# Fitting a helical minibinder to the sigma factor SigX

A surface that mixes hydrophobic and charged side chains poses a double problem: a binder has to cover the greasy parts while leaving each nearby charge with a partner or access to water. The site studied here, on the RNA polymerase sigma factor SigX from Pirellulales, was such a surface, with leucine, valine and tryptophan lying among arginines and glutamates.

Target sequence: MGGVSTNSAYVHRVKYLTDQLGDAGVDVVGALFDLTSQRLVRLAVAITRNQCDAEDAVQAVMVRIATRPHQLHSARCAWAYLLQMVRHEALTVLRKRKRLRGLGSLADLVIRRRVDEIELQETNRAVWSALRTLPAEQAEVVVLKIWEEMTFQEIGEILEISPNTAASRYKYALNKLSAKLAGRREEVLHD

Starting minibinder, 64 residues: MEEVLKEMIKALKKHYRKSPDKKSPKVTAAFILLLLFMRVYERYGDKYKEFLLELYEKMMRIIS

Co-folded model of the target and the binder:
Amino acid sequence: MGGVSTNSAYVHRVKYLTDQLGDAGVDVVGALFDLTSQRLVRLAVAITRNQCDAEDAVQAVMVRIATRPHQLHSARCAWAYLLQMVRHEALTVLRKRKRLRGLGSLADLVIRRRVDEIELQETNRAVWSALRTLPAEQAEVVVLKIWEEMTFQEIGEILEISPNTAASRYKYALNKLSAKLAGRREEVLHD
Amino acid sequence: MEEVLKEMIKALKKHYRKSPDKKSPKVTAAFILLLLFMRVYERYGDKYKEFLLELYEKMMRIIS
């Protein structure tokens, strides 16, 4: 019975586009970017703690799959593989942050200014603001569990940690957020 | 979107009252999603309604 079909349909749409990468080229990459960029940036910003760095990480992943599309065809789940690629790239951007930003900052700002990209930034900023008090490794588990609705097994594969570690990080993250929300919970719960 | 918010609050209150552990991960996750909805709606109104509906659907799945 329903309740999980929405994310499953999304995963199928991602696979449909990634299966097309070798044939349709750049047009498919654009469609894939439009379908996935908001959710990919949402994960990336939990790691980079900087919206521009997160967008850079996602852009780099899209360039990579445009030039080497076959990498996705061997994955058990194309969407999970994309999340893993973005996580790896976000960590790389974080380590190299000043060098990369200096190379293309002005051109990147012009290229990224579109209505959809502006709206994407604002909603991801709202998610980031809610999670910013967490350590990055706890924030990424929360994004994957709540927004991507992943199992702890799947989270462990993406983050390269055990499922038990993923579950423990999630529990600690929610306990921290629960403590910060105590007053607001009572406001909402007033009978 | 105001009606959606009212439904979210009503559903969360019902789930909270029934929950044996008031600080469980499910209860906590649902409150986080509700509060994020409220923050985005208060600041932006209906501008991001697809995002707001996503938060609603996720919260409802968690507490179902």

All structures and binding changes were computed rather than measured, and reflect how a structure prediction model judged each variant's interface. At each step, a script mutated the best design so far.

## The hydrophobic face of helix 2 and its neighbours in helix 3

Step 1 combined F to M at position 31 with L to F at position 33, both in the binder's helix 2. F31 had rested on target R185, V188 and L189, and L33 on target I146 and W147. The pair was predicted to be harmful and was dropped. The model could not place the variant reliably. Either losing a ring at 31 or adding bulk at 33 might have spoiled the fit.

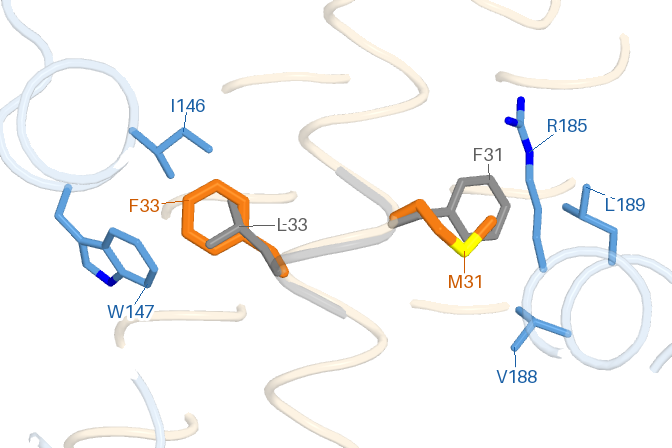
F to M at position 31 and L to F at position 33, with old side chains in gray, new ones in orange and target I146, W147, R185, V188 and L189 in blue. These views use one predicted model apiece and draw its polar contacts as dashes; the text counts only contacts that most of the models share.

Step 2 changed K to W at position 58, in helix 3. The lysine had lain against target I146 and W147, hydrogen-bonded to the W147 backbone and formed a salt bridge with E149. The variant was a poorer predicted binder, so K58 stayed. No dependable pose emerged, but tryptophan has no positive charge to offer target E149, which may account for the loss.

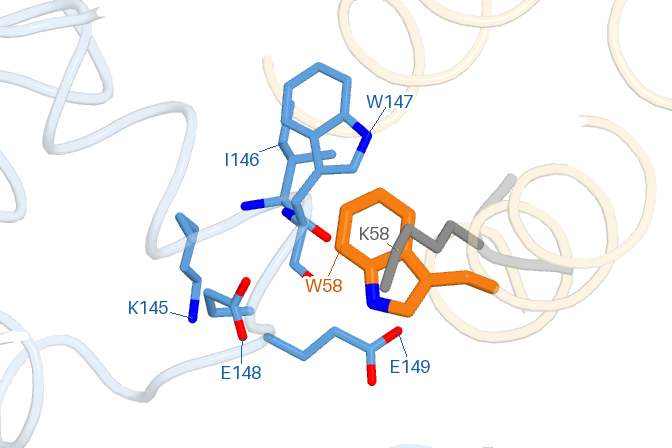
K to W at position 58, laid onto the earlier design's pose beside target I146, W147 and E149.

In step 3, the mutation was T to V at position 28, a helix 2 residue touching target L174 and S178. The modelled interface deteriorated, and the starting design remained the best so far. The variant's placement was uncertain. Valine is about the size of threonine but has a methyl in place of the hydroxyl, so some polarity may be useful here.

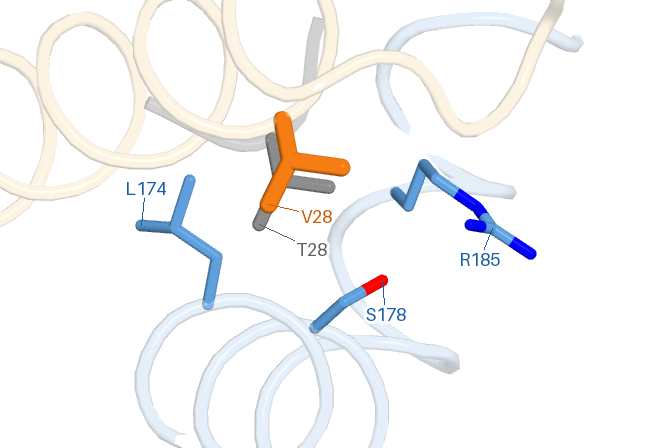
T to V at position 28, with target L174, S178 and R185.

Step 4 changed F to Y at position 51, where the helix 3 ring had sat against target T123 and V127. The modelled interface improved greatly, and Y51 was carried forward. The tyrosine itself only grazed target W147. Elsewhere, binder L12, Y16 and P25 gained contacts with target L189, R185 and L174, respectively. Binder K22 lost its backbone hydrogen bond to target R185, L36 its contact with target A126, and E54 its salt bridge with target R42. The added hydroxyl may have favored a different seating of the whole binder, since its local contacts did not explain the gain.

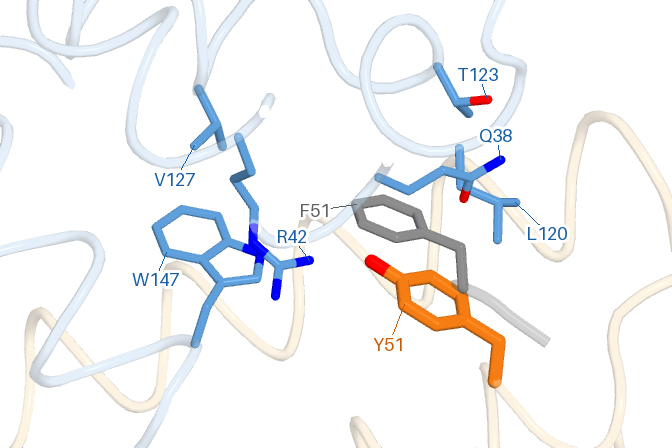
F to Y at position 51, with target R42, T123, V127 and W147.

## The middle of helix 2 and the loop beyond it

Step 5 introduced L to K at position 36, whose leucine had touched target N124, V127 and W147. This was predicted to be harmful and was not kept. The lysine formed a salt bridge with target E119 and lay against E122, but also approached the positive R42. Binder I32 and V40 gained contacts with target W147 and I118, respectively. Charge repulsion and the lost leucine packing probably outweighed these additions.

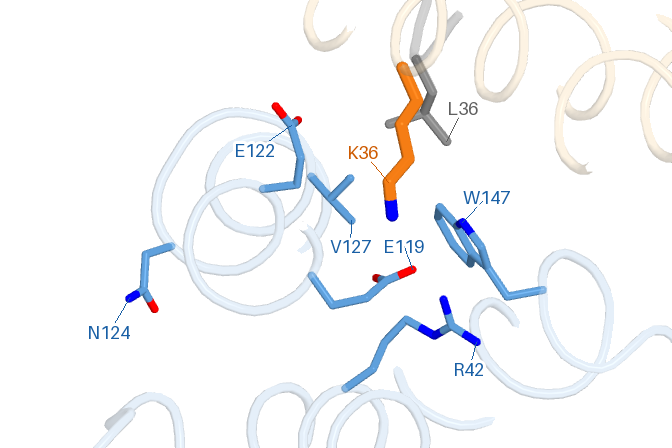
L to K at position 36, among target R42, E119, E122, V127 and W147.

Binder I32 lay among target V127, L177 and L181, and step 6 changed I to Y at position 32. The result was a far poorer predicted binder and was set aside. It had no trustworthy pose, though a long ring with a polar tip plausibly fitted badly among these aliphatic side chains.

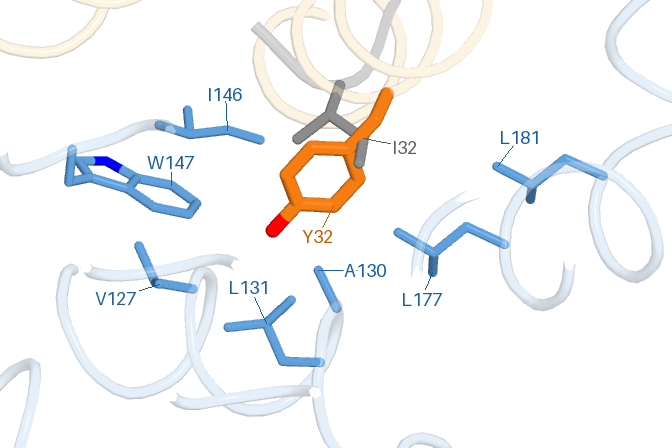
I to Y at position 32, with target V127, I146, L177 and L181.

Step 7 changed L to P at position 34, which had only brushed target V188 and L189. The modelled interface deteriorated sharply, and L34 was retained. The model found no convincing arrangement for the complex. Proline lacks the backbone NH needed for helical hydrogen bonding, so it likely distorted helix 2 and the binding face along it.

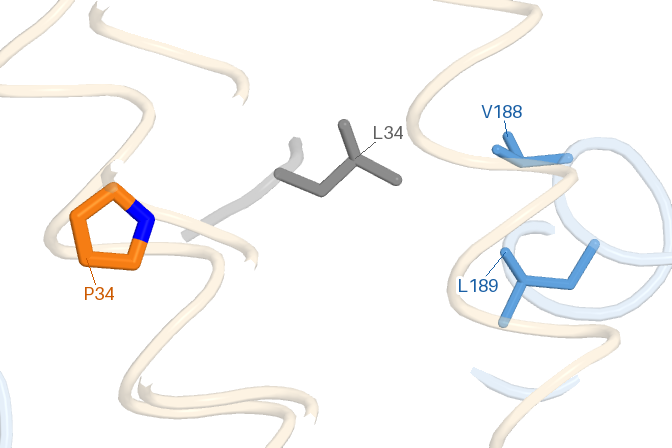
L to P at position 34, superimposed on the earlier design's pose near target V188 and L189.

Step 8 made the mutation Y to L at position 48, in the loop between helices 2 and 3. In the best design so far, this tyrosine had no consistent contact with the target. The change was predicted to be very harmful and was discarded. The pose was unresolved and the contacts offered no explanation, although the ring may have supported the binder's own fold.

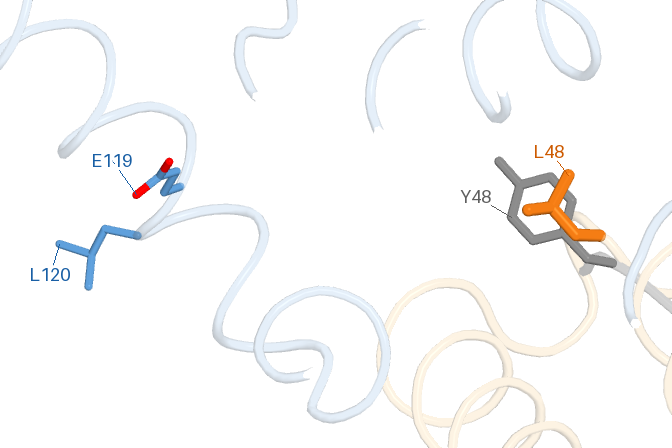
Y to L at position 48, with target E119 and L120.

## The early turns of helix 2 and the end of helix 3

Step 9 paired T to V at position 28 with R to K at position 61. T28 had been touching target L174, L177 and S178, while R61 touched target T6 and formed a salt bridge with E149. The variant was a poorer predicted binder, and neither mutation was kept. V28 held on to target L174 and S178 but lost L177, and K61 scarcely reached target E149. Binder P25 gained target Y170, while I32 lost target L177 and L181. The valine had already been unfavorable alone in step 3, and the lost salt bridge may have contributed too.

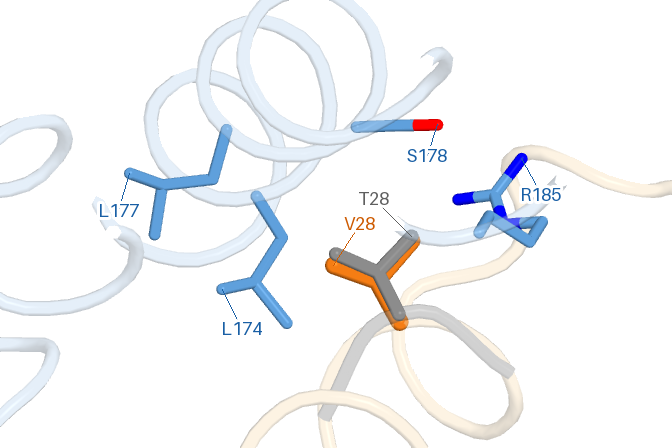
T to V at position 28, with target L174, L177, S178 and R185.

In step 10, the mutation was F to W at position 31, where the phenyl ring nestled among target L181, R184, R185, V188 and L189. The modelled interface deteriorated severely, so F31 stayed. No reliable pose was obtained. The larger indole may not have fitted between the target's aliphatic residues and arginine stems.

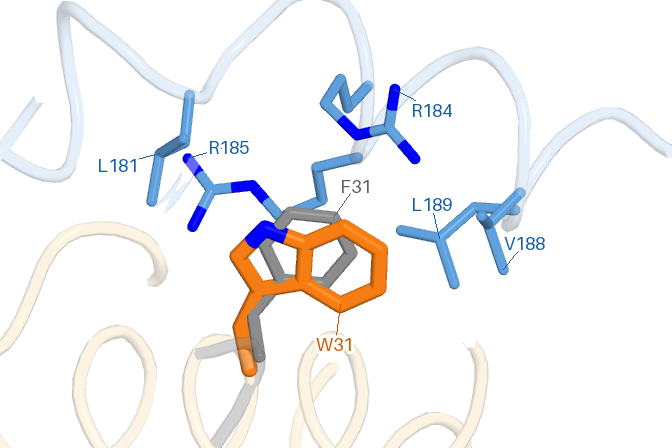
F to W at position 31, with target L181, R184, R185, V188 and L189.

Step 11 combined A to L at position 29 with R to K at position 61. A29 had sat against target I146, and R61 had engaged target T6 and E149. Together the mutations were predicted to be very harmful, and both were dropped. The binder could not be positioned with confidence. Crowding at 29 was a plausible cause, but neither change was tested alone.

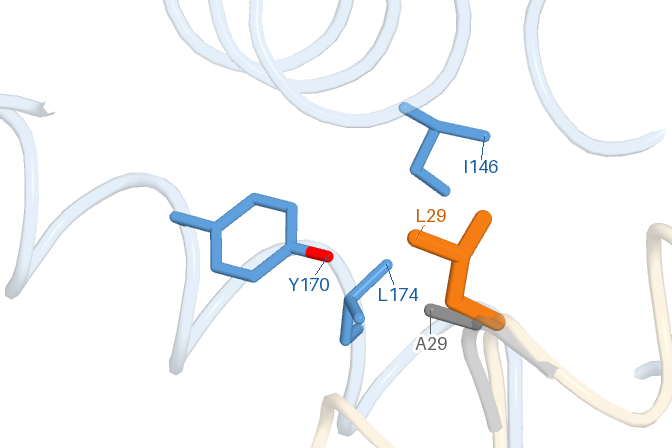
A to L at position 29, laid onto the earlier design's pose with target I146, Y170 and L174.

Step 12 joined A to V at position 29 with L to I at position 35. A29 had touched target I146, while L35 had contacted target V127, L181 and R184 and made a backbone hydrogen bond to N124. This gave a much poorer predicted binder, which was not pursued. Its binding geometry remained unclear. Both new side chains branch next to the backbone, which helices tolerate less well, so either could have disturbed helix 2.

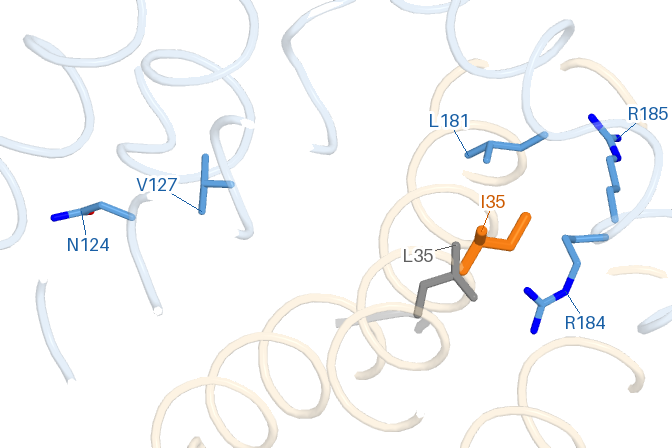
L to I at position 35, with target N124, V127, L181 and R184.

## Helix 3 away from the target, and helix 2 against it

Step 13 changed L to I at position 53, a helix 3 residue with no persistent target contact. The mutation was predicted to be helpful and joined Y51 in the best design so far. The isoleucine made no lasting contact either, but binder V40 gained packing against target I118, and Y51 a hydrogen bond to target E119. The benefit was presumably indirect, perhaps through altered packing between the binder's helices.

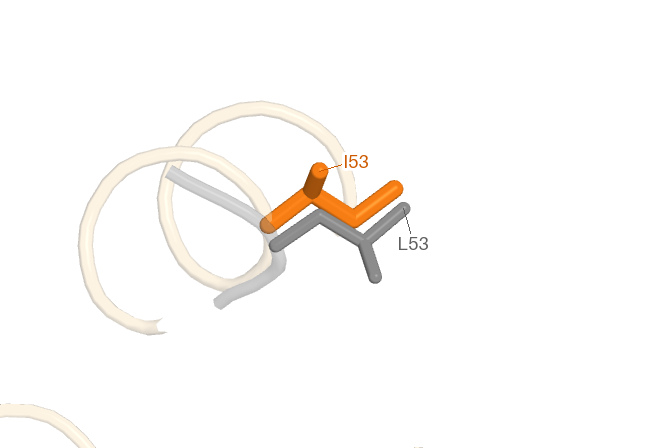
L to I at position 53, with no target residue near enough to be drawn.

Step 14 changed F to Y at position 31, still surrounded by target L181, R184, R185, V188 and L189. The modelled interface deteriorated greatly, and phenylalanine was retained. The tyrosine hydrogen-bonded to the backbone of target R185 but lost R184 and V188. Binder Y16, T28 and M38 also lost packing against target R185, L177 and V188, respectively, while Y16, V40 and K47 found new partners in target E186, L120 and E119. Accommodating the hydroxyl seemed to cost more in packing than it returned.

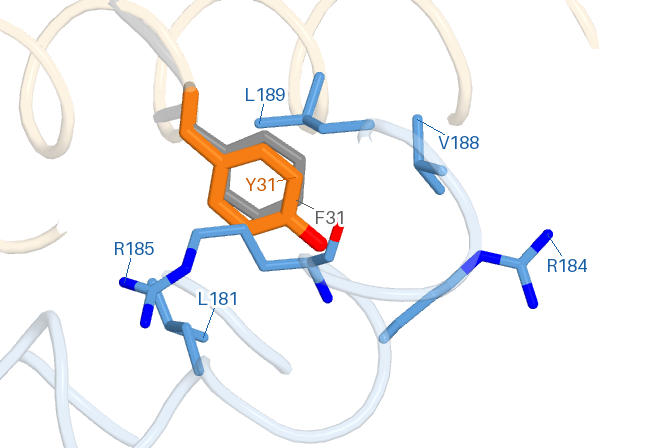
F to Y at position 31, with target L181, R184, R185, V188 and L189.

Step 15 introduced L to K at position 35, where leucine had leaned on target V127, L181 and R184. The variant was a far poorer predicted binder and was rejected. The model settled on no clear pose. Lysine would probably have put a positive charge against hydrophobic residues and close to the target's arginine.

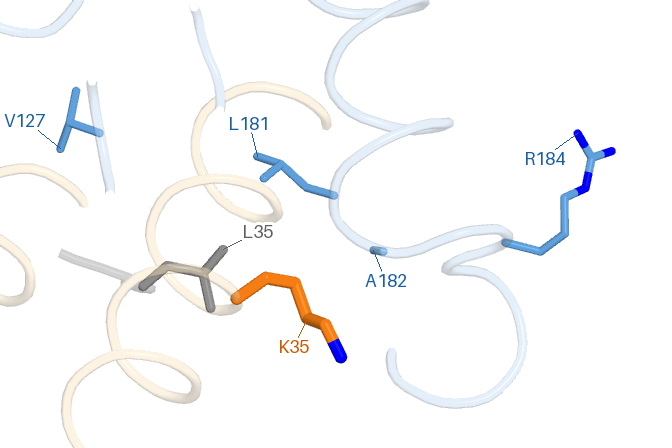
L to K at position 35, with target V127, L181 and R184.

## The loops and the polar rim

Step 16 combined K to N at position 23, in the loop before helix 2, with R to D at position 39, within that helix. K23 had only skimmed target N175, S178 and R185. R39 had hydrogen-bonded to the backbone of target T123 and touched N124. The modelled interface improved, and both mutations were carried forward.

N23 formed hydrogen bonds with target S178 and R185, whereas D39 made only glancing contact with target R125. Binder I32 gained packing against target I146, and K58 against target W147. Binder Y51 exchanged its contacts with target I118 and E119 for a hydrogen bond to W147, and binder V40 also left I118. Both mutations removed positive charge near target arginines, which may have helped alongside the new hydrogen bonds, but their effects could not be separated.

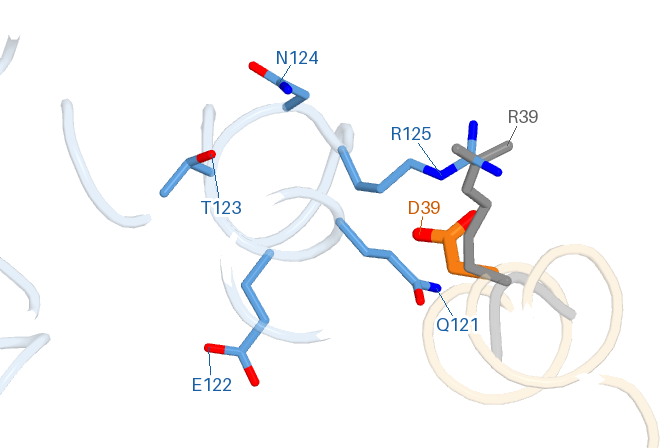
R to D at position 39, with target T123, N124 and R125.

Step 17 changed Y to I at position 48, where the loop tyrosine still had no stable target contact. The mutation was predicted to be very harmful and was not adopted. The isoleucine touched target L120, but binder N23 and Y51 lost their hydrogen bonds to target R185 and W147, and T28 lost target L177. Together with step 8, this suggested that Y48 helped maintain the binder's shape in a way these aliphatic residues could not.

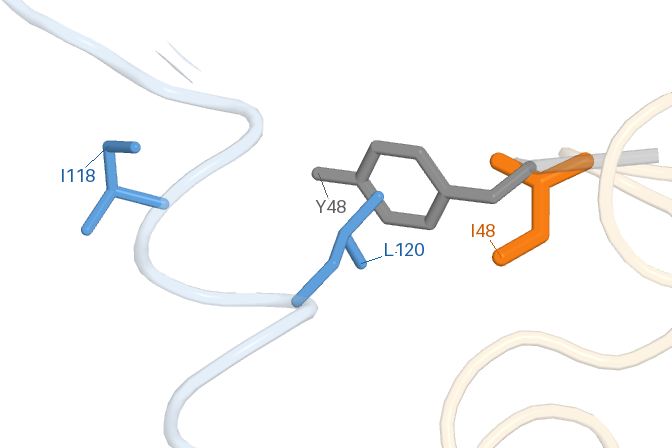
Y to I at position 48, with target I118 and L120.

## The interface as a whole

The best design overall came from step 16 and was a far better predicted binder than the start. It carried K to N at position 23, R to D at position 39, F to Y at position 51 and L to I at position 53.

Final sequence: MEEVLKEMIKALKKHYRKSPDKNSPKVTAAFILLLLFMDVYERYGDKYKEYLIELYEKMMRIIS

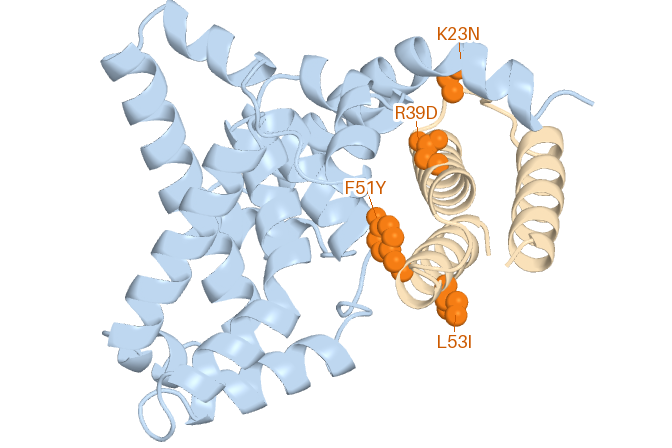
The whole final complex, with the target in pale blue, the binder in pale orange and the side chains that differ from the start as orange spheres.

The predictions favored a closely fitted hydrophobic face on binder helix 2. In the confidently modelled final complex, F31 covered target L181, R184, R185, V188 and L189, while I32, L35 and L36 gathered around target V127, and A29 and L33 met target I146. Position 31 did best with phenylalanine, positions 32, 35 and 36 with aliphatic side chains, and position 28 with threonine. Alanine may be preferable at 29, though it was only replaced in pairs of mutations.

Around that face, the predictions favored polar partners: Y51 for target W147, K58 and R61 for target E149, and N23 for target S178 and R185, the last tested only together with D39. They also favored Y48 and I53, despite their lack of direct contacts. They disfavored larger rings or lysine in the hydrophobic face, tryptophan at 58, proline within helix 2 and aliphatic replacements for the loop tyrosine.